A tryptophan on one helix marks the binding site on this target, a GIY-YIG nuclease superfamily protein from Hyphomicrobiales, and neighbouring strands supply the rest of the surface. The binder is a 91-residue minibinder. All structures and binding changes described here are computational predictions, not experimental observations.

Target sequence: MDGAYVYILKCADGSYYAGTARDGLQRRVDEHNAGSFGGYTALRRPVALVFSQWFERVTDAIAAERQIKGWSRAKRKL

Starting binder sequence: MKKVYKKIKELLKDVKAMLEENDIDAIEKLIKRGKKIRDEIEDPMFVILIVGLIKRLKGLQKGDSKEKKNYAEMISGFVDFIMDAIEAAEQ

Predicted starting complex, target first:
Amino acid sequence: MDGAYVYILKCADGSYYAGTARDGLQRRVDEHNAGSFGGYTALRRPVALVFSQWFERVTDAIAAERQIKGWSRAKRKL
Amino acid sequence: MKKVYKKIKELLKDVKAMLEENDIDAIEKLIKRGKKIRDEIEDPMFVILIVGLIKRLKGLQKGDSKEKKNYAEMISGFVDFIMDAIEAAEQ
Repeated sequence: MDGAYVYILKCADGSYYAGTARDGLQRRVDEHNAGSFGGYTALRRPVALVFSQWFERVTDAIAAERQIKGWSRAKRKL
Repeated sequence: MKKVYKKIKELLKDVKAMLEENDIDAIEKLIKRGKKIRDEIEDPMFVILIVGLIKRLKGLQKGDSKEKKNYAEMISGFVDFIMDAIEAAEQ
């Protein structure tokens, strides 16, 4: 299947992270909390899953992720 | 500003108040309000977010004590995210 989850994590500093995962959503959250992705979430652990949605087409998931990131970015100091 | 954004914000504030007051009896009415608001939303992504909120409220309503605590924490963070998304969309 060519689908994917879009998910949103709330980080320890109150900011949000959006990502996609083809499967294993809980494993993906665990990897963020282990620091395996480095970067944004590793520096703001622990993170908590607050939303996920399966999209049957990965292109729809990517579009949704971009819209969510746009909203999250407006919340960041930018 | 779209009238639906005001309705979403009011719903989100009432959900947050329900969580803070542990007013579980209010959940069914909040779900019904959420469904009415969902039908007024034109932006597909906000439909997805509101449907997601409704699903989590149903989980809070029907879960055991451990599940209820988990849903309450998730809903609190999700409500804050949706509020931020509306504020961004209003710009």

The binder meets the target mainly through its third and fourth helices. Each trial mutates the parent, the best design up to that point, and is compared with it. Mutations are always in the binder, and target residues are labelled as such.

## Trial 1: positions 56 and 78

Arginine 56 goes to histidine and phenylalanine 78 to leucine. Both original side chains pack against target Phe51. The pair is predicted to strengthen binding and is kept. Leu78 retains that contact and His56 hydrogen-bonds to the backbone of target Val50, although binder Asp43 loses its hydrogen bond to target Gln67. The new bond or an easier fit around the target ring could explain the gain.

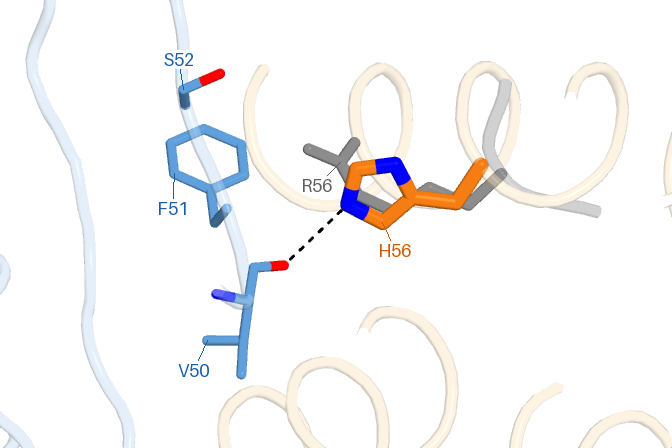
Arginine 56 to histidine near target Val50, Phe51 and Ser52, with the old side chain gray, the new one orange and target residues blue. The close-ups each come from a single predicted structure, whose polar contacts are dashed; the text goes by what most predictions agree on, which may be fewer bonds.

## Trial 2: positions 3, 45 and 51

The mutations are lysine 3 to glutamate, methionine 45 to valine and valine 51 to glycine. Lys3 has no lasting target contact, Met45 lies against target Ala64, Gln67, Ile68 and Trp71, and Val51 grazes target Gln53. Computed binding goes up, and this becomes the parent. Val45 keeps the methionine's partners, while Glu3 and Gly51 make no stable contact. Binder Asp43 regains its bond, and binder Leu49 leaves target Trp71. Valine may fill the same patch with less flexibility to lose, but its contribution is not isolated.

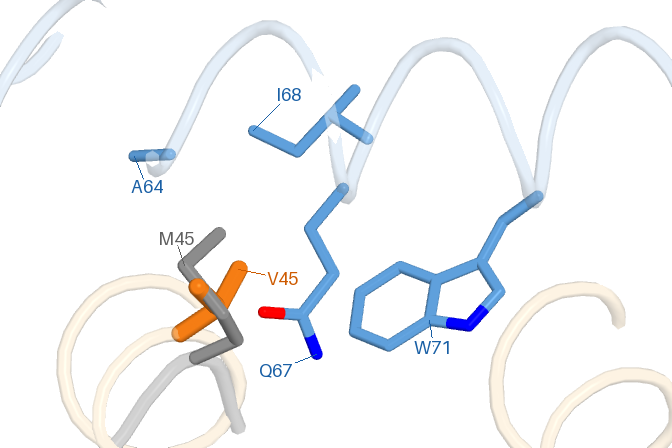
Methionine 45 to valine, with target Ala64, Gln67, Ile68 and Trp71.

## Trial 3: positions 46, 49 and 81

This trial changes phenylalanine 46 to serine, leucine 49 to alanine and phenylalanine 81 to tyrosine. Phe46 rests on target Trp71 and Leu49 on target Phe51. Phe81 sits among target Ile8, Tyr16, Ile68 and Trp71, with a backbone hydrogen bond to that tyrosine. The variant ranks far worse and is dropped. No reliable bound arrangement emerges, plausibly because the mutations remove hydrophobic surface and bring a hydroxyl into a nonpolar pocket.

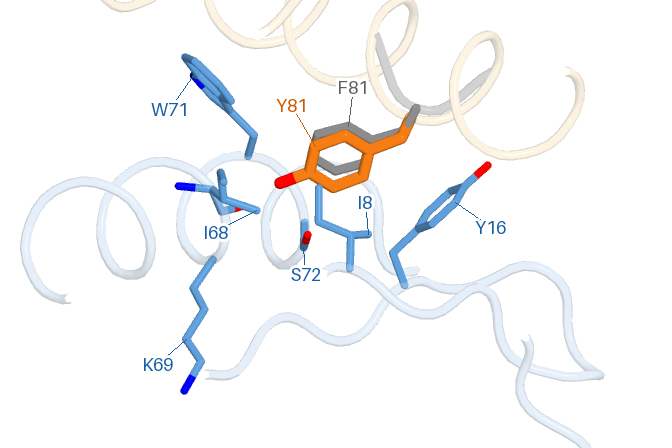
Phenylalanine 81 to tyrosine, overlaid on the parent's pose, with target Ile8, Tyr16, Ile68 and Trp71.

## Trial 4: positions 43, 45 and 49

Aspartate 43 goes to asparagine, valine 45 to glycine and leucine 49 to lysine. In the parent, Asp43 bonds to target Gln67, Val45 covers the helical patch around target Ile68, and Leu49 meets target Phe51. Computed binding falls sharply, so the parent stays. Asn43 loses contact, Gly45 only brushes target Gln67, and Lys49 hydrogen-bonds to the backbone of target Ile68. Binder Phe46 also leaves target Trp71. The new bond probably cannot repay the lost hydrophobic packing.

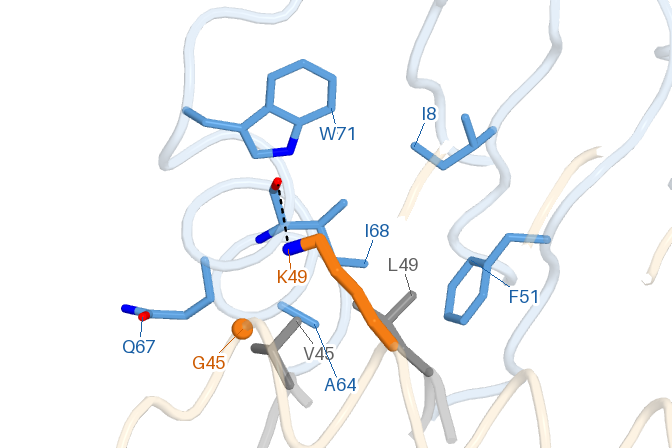
Valine 45 to glycine and leucine 49 to lysine, with target Phe51, Gln67, Ile68 and Trp71.

## Trial 5: positions 49, 74 and 81

Here the mutations are leucine 49 to methionine, methionine 74 to phenylalanine and phenylalanine 81 to arginine. The original residues contact target Phe51, target Val50 and the pocket between target Tyr16 and Trp71, respectively. The set is predicted to weaken binding greatly and is discarded. The model cannot place the binder with confidence. A charge in the nonpolar pocket is a likely cause, though the other mutations may contribute.

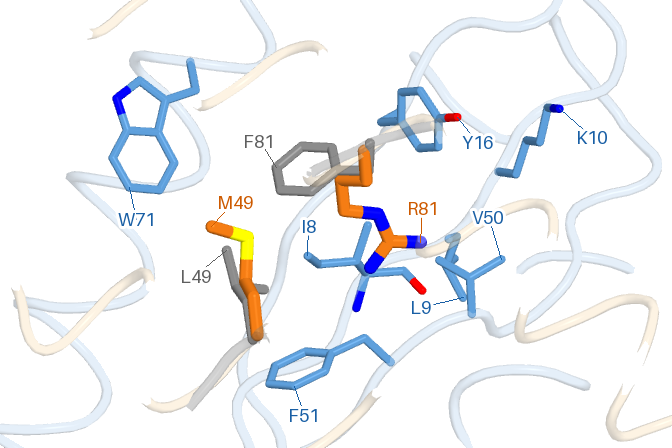
Phenylalanine 81 to arginine and leucine 49 to methionine, overlaid on the parent's pose, with target Ile8, Tyr16, Phe51 and Trp71.

## Trial 6: positions 80 and 81

Aspartate 80, which forms a salt bridge with target Lys10, goes to glutamate, and the pocket residue phenylalanine 81 to asparagine. The design ranks far worse and is not retained. Its placement is uncertain. Glutamate preserves the charge, so suspicion falls mainly on exchanging a large hydrophobic ring for a small polar amide.

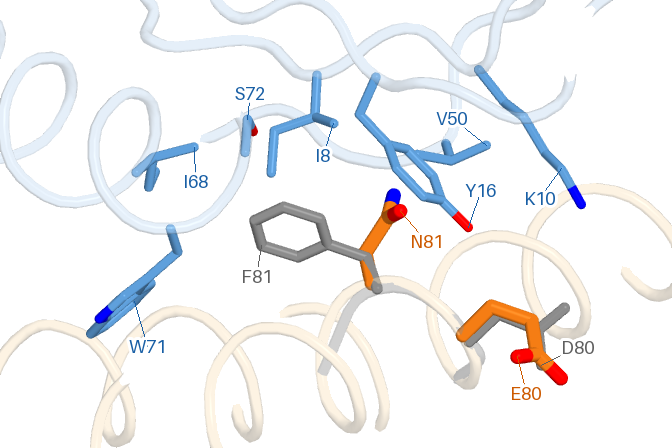
Phenylalanine 81 to asparagine and aspartate 80 to glutamate, overlaid on the parent's pose, with target Ile8, Lys10, Tyr16 and Trp71.

## Trial 7: positions 78 and 81

This trial combines leucine 78 to asparagine with phenylalanine 81 to tyrosine, replacing residues that pack on target Phe51 and in the pocket beside target Trp71. Computed binding drops steeply, and the parent stands. The binder shifts: Asn78 hydrogen-bonds to the backbone of target Val50, while Tyr81 touches target Ile8, Tyr16 and Val50 but no longer Ile68 or Trp71. The added polar groups appear to draw the fourth helix away from its hydrophobic seat.

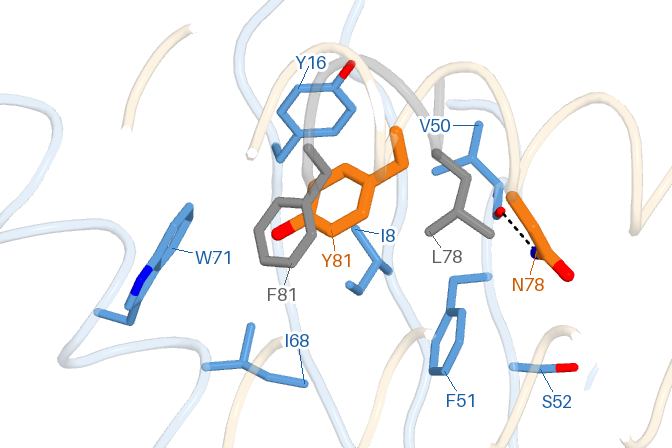
Phenylalanine 81 to tyrosine and leucine 78 to asparagine, with target Ile8, Tyr16, Val50, Phe51 and Trp71.

## Trial 8: positions 55 and 88

Lysine 55 goes to arginine and alanine 88 to valine. Lys55 hydrogen-bonds to the backbone of target Ser52, and Ala88 touches target Trp71. The variant ranks better and becomes the parent. Arg55 keeps the backbone bond and adds one to target Gln53, as its branched tip allows. Val88 extends its packing to target Ala74 and Lys75. Each enlarges an existing contact, so either or both may account for the gain.

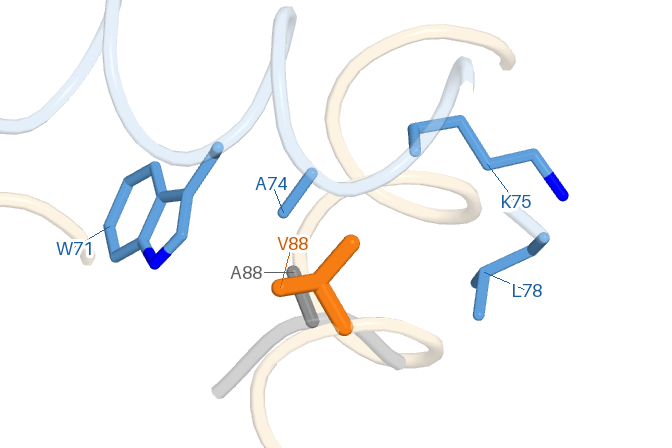
Alanine 88 to valine, with target Trp71, Ala74 and Lys75.

## Trial 9: positions 48 and 74

The mutations are isoleucine 48 to alanine and methionine 74 to lysine. Ile48 lies on target Phe51, Gln53 and Phe55, and Met74 on target Leu49 and Val50. Together they are predicted to strengthen binding, and both carry forward. Ala48 touches only target Gln53, while Lys74 keeps the methionine's partners, presumably through its hydrocarbon stem. The reduced contact does not explain the improvement.

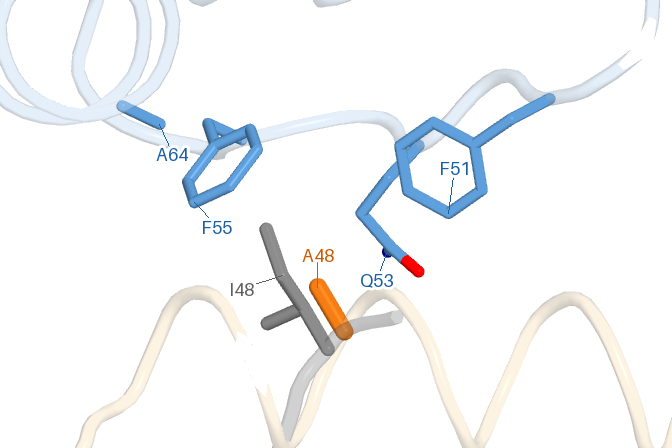
Isoleucine 48 to alanine, with target Phe51, Gln53 and Phe55.

## Trial 10: positions 48, 78 and 80

Alanine 48 goes to valine, leucine 78 to phenylalanine and aspartate 80 to glutamate. Ala48 meets target Gln53, Leu78 meets target Phe51, and Asp80 now only skims target Lys10 and Tyr16. Computed binding goes down greatly, and the set is dropped. No dependable complex is predicted. Crowding against the strands is possible, but phenylalanine 78 is accommodated in the starting design, so the cause is unclear.

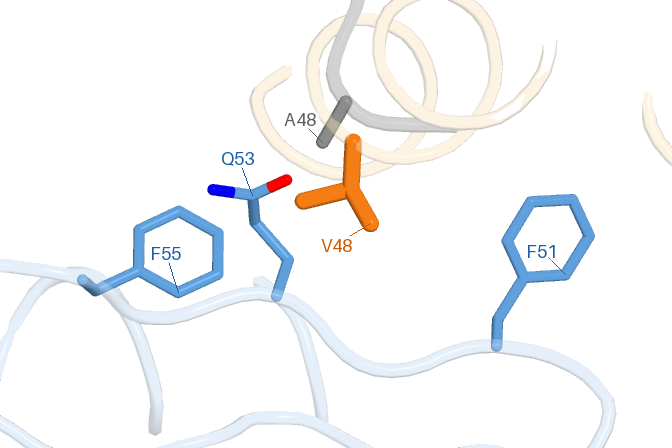
Alanine 48 to valine, with target Phe51, Gln53 and Phe55.

## Trial 11: positions 43 and 48

Aspartate 43, bonded to target Gln67, goes to glutamine, and alanine 48, against target Gln53, to leucine. The design ranks far below the parent, which remains. Gln43 loses the bond and only grazes target Trp71. Leu48 adds contact with target Phe51 and Phe55, but binder Val45 leaves target Ala64 and binder Phe81 leaves target Trp71. The extra packing may come at the expense of more valuable contacts.

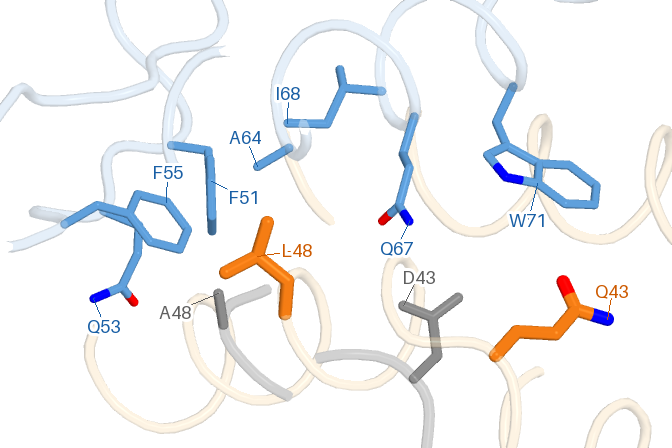
Alanine 48 to leucine and aspartate 43 to glutamine, with target Phe51, Gln53, Phe55, Gln67 and Trp71.

## Trial 12: positions 46 and 79

This trial changes phenylalanine 46 to leucine and valine 79 to alanine. Phe46 rests on target Trp71, and Val79 has no persistent target contact. Computed binding is essentially unchanged, so the parent stays. Leu46 makes only a glancing contact with the tryptophan, Ala79 makes none, and binder Ala48 leaves target Gln53. Binder Leu49 now reaches the tryptophan, which may compensate for the missing ring.

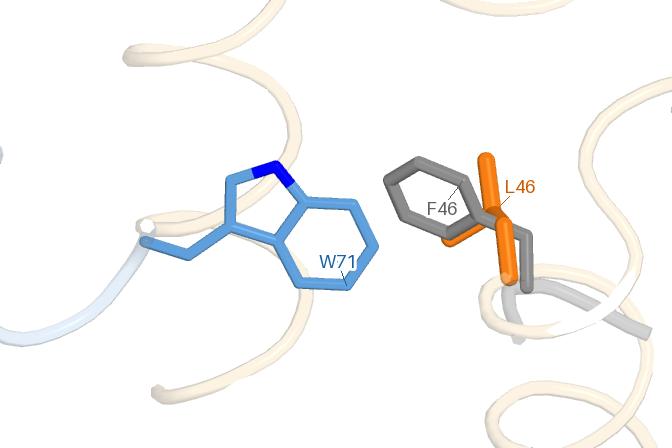
Phenylalanine 46 to leucine, with target Trp71.

## Trial 13: positions 77 and 89

Glycine 77 goes to arginine and alanine 89 to glutamate. The backbone of Gly77 hydrogen-bonds to target Tyr16, and Ala89 lightly touches target Trp71. The pair is predicted to weaken binding and is set aside. Arg77 keeps the bond and lies against target Lys10 and Val50, Glu89 hydrogen-bonds to target Trp71, and binder Lys74 loses target Val50. Placing arginine beside the target's lysine may cost more in repulsion than the new contacts return.

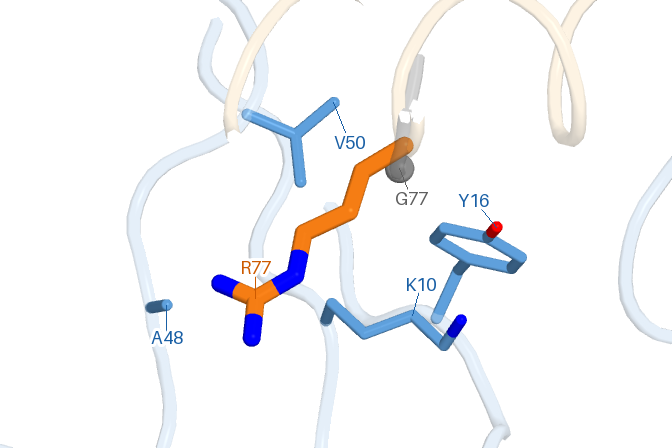
Glycine 77 to arginine, with target Lys10, Tyr16 and Val50.

## Trial 14: positions 45 and 48

Valine 45, on the helical patch around target Ile68, goes to leucine, and alanine 48, next to target Gln53, to arginine. The variant ranks about level with the parent and is not adopted. Leu45 loses target Ala64 but keeps its other partners, Arg48 reaches target Gln53 and Phe55, and binder Leu49 gains target Trp71. Gains and losses may cancel, and position 48 evidently has room for a long, flexible side chain.

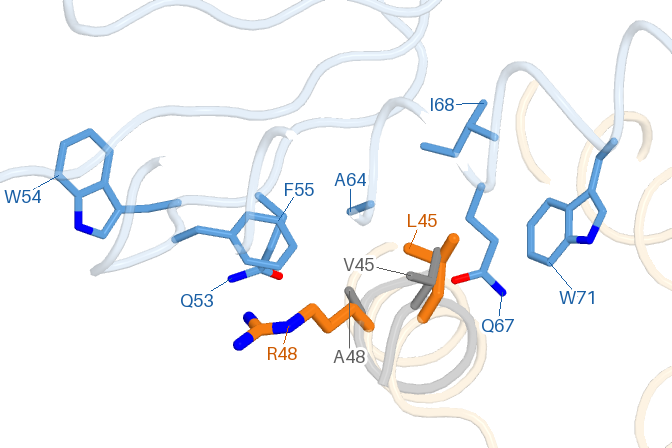
Valine 45 to leucine and alanine 48 to arginine, with target Gln53, Phe55, Ala64, Ile68 and Trp71.

## Trial 15: positions 45 and 55

The mutations are valine 45 to phenylalanine and arginine 55 to asparagine. Val45 contacts target Ala64, Gln67, Ile68 and Trp71, and Arg55 bonds to target Ser52 and Gln53. Computed binding is much lower, and the parent is retained. The binding mode is unresolved. A rigid ring may not fit where aliphatic chains do, and asparagine is probably too short to replace the arginine's bonds.

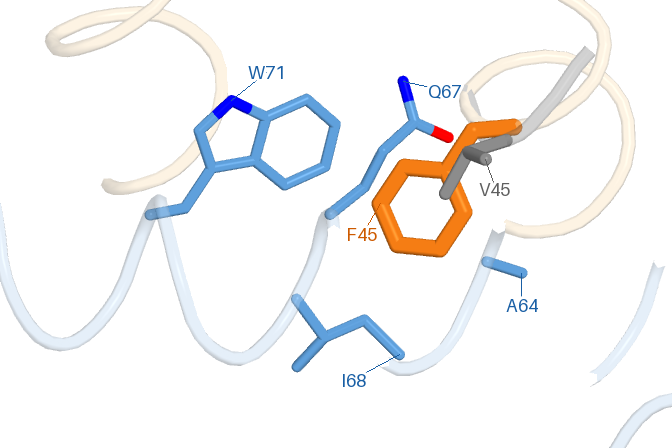
Valine 45 to phenylalanine, with target Ala64, Gln67, Ile68 and Trp71.

## Trial 16: positions 49 and 52

This trial pairs leucine 49 to isoleucine with glycine 52 to isoleucine. Leu49 packs against target Phe51, which Gly52 just brushes. The design ranks far worse and is discarded. No trustworthy pose is found. Glycine may let the third helix approach the target ring closely, an approach that branched isoleucines could obstruct.

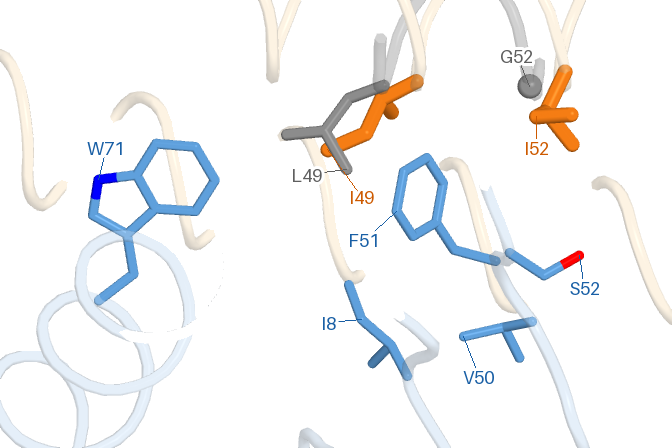
Leucine 49 to isoleucine and glycine 52 to isoleucine, with target Ile8, Val50, Phe51 and Trp71.

## Trial 17: positions 80 and 85

Aspartate 80, in light contact with target Lys10 and Tyr16, goes to glutamine, and alanine 85, against target Trp71, to valine. Predicted binding hardly moves, and the parent stays. Gln80 grazes target Tyr16, and its lost charge appears to matter little. Val85 holds the tryptophan while binder Phe46, Phe81 and Val88 lose it, so the larger side chain may simply take over their share.

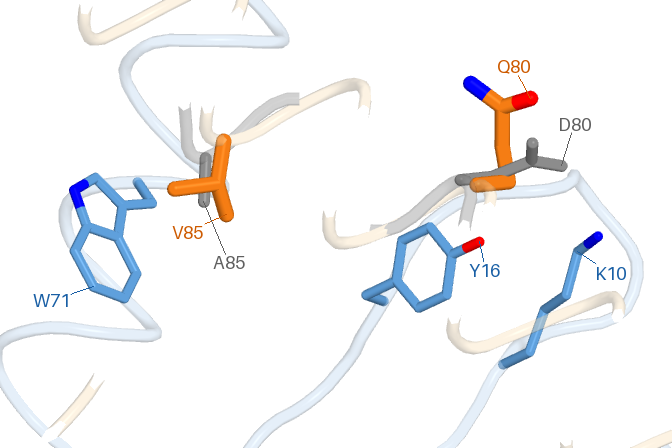
Alanine 85 to valine and aspartate 80 to glutamine, with target Lys10, Tyr16 and Trp71.

## Trial 18: positions 49 and 85

Leucine 49 goes to tryptophan and alanine 85 to phenylalanine, replacing residues that touch target Phe51 and Trp71, respectively. The pair is predicted to weaken binding severely and is dropped. The binder has no well-defined position, probably because the bulky rings overfill the space next to the target's own aromatics.

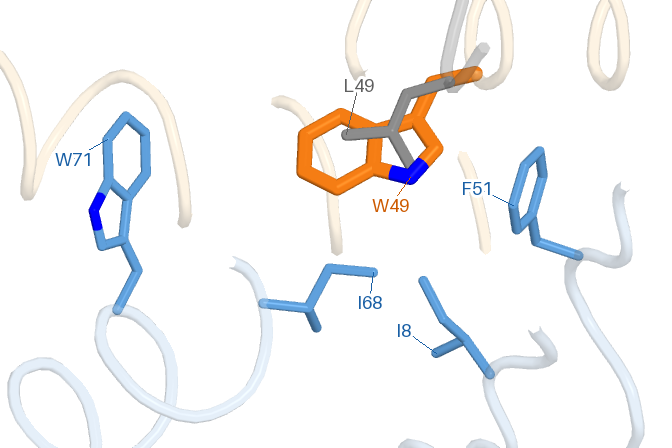
Leucine 49 to tryptophan, with target Ile8, Phe51, Ile68 and Trp71.

## Trial 19: positions 49 and 81

The mutations are leucine 49 to tyrosine and phenylalanine 81 to tryptophan. Leu49 meets target Phe51, and Phe81 lies among target Ile8, Tyr16, Ile68 and Trp71. The variant ranks far worse and is not kept. The predicted complex is again unreliable. Both replacements add bulk and a polar group to the hydrophobic centre, which may accommodate neither.

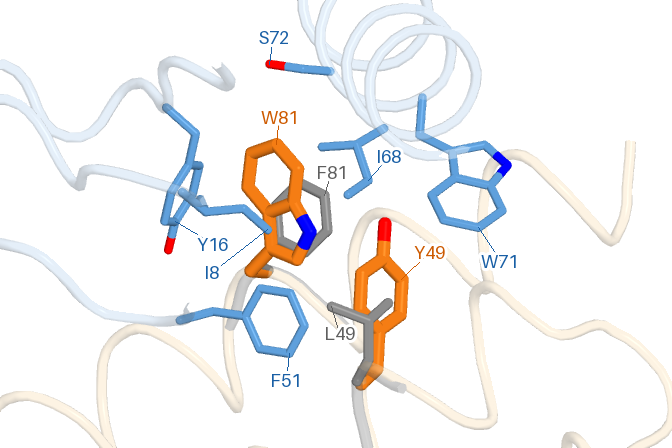
Phenylalanine 81 to tryptophan and leucine 49 to tyrosine, overlaid on the parent's pose, with target Ile8, Tyr16, Phe51, Ile68 and Trp71.

## The resulting design

The best design is that of trial 9, which carries the mutations of trials 1, 2, 8 and 9. It ranks far better than the start, and its interface is predicted with confidence.

Final binder sequence: MKEVYKKIKELLKDVKAMLEENDIDAIEKLIKRGKKIRDEIEDPVFVALIGGLIRHLKGLQKGDSKEKKNYAEKISGLVDFIMDAIEVAEQ

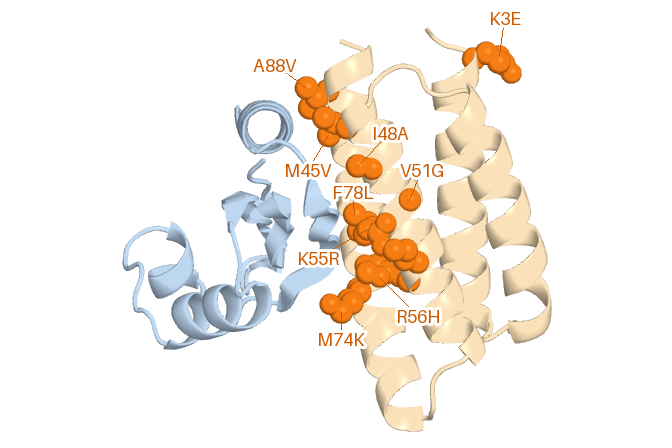
The final complex, with the target pale blue, the binder pale orange and side chains that differ from the start as orange spheres.

## What the target wants from a binder

The predictions favor a closely fitted hydrophobic centre. Binder Phe81 fills the pocket formed by target Ile8, Tyr16, Ile68 and Trp71, and binder Leu49 and Leu78 pack on target Phe51. Every variant altering position 49 or 81 ranks far worse, although each carries other mutations too. Around target Trp71, the predictions favor moderate aliphatic residues: valine or leucine at binder position 45, alanine or valine at 85, and valine at 88. Position 46 accepts phenylalanine or leucine. Along the strands, alanine suits position 48, with arginine tolerated, and the glycines at 52 and 77 are best left in place.

At the rim, the favored design uses hydrogen bonds from binder Asp43 to target Gln67, binder Arg55 to target Ser52 and Gln53, and binder His56 to the backbone of target Val50. Binder Lys74 lies across target Leu49 and Val50, and binder Asp84 and Glu87 form salt bridges with target Lys75. The predictions argue against polar or charged groups in the centre, aromatic rings at positions 45, 49 and 85, and added contacts that displace the packing on target Trp71.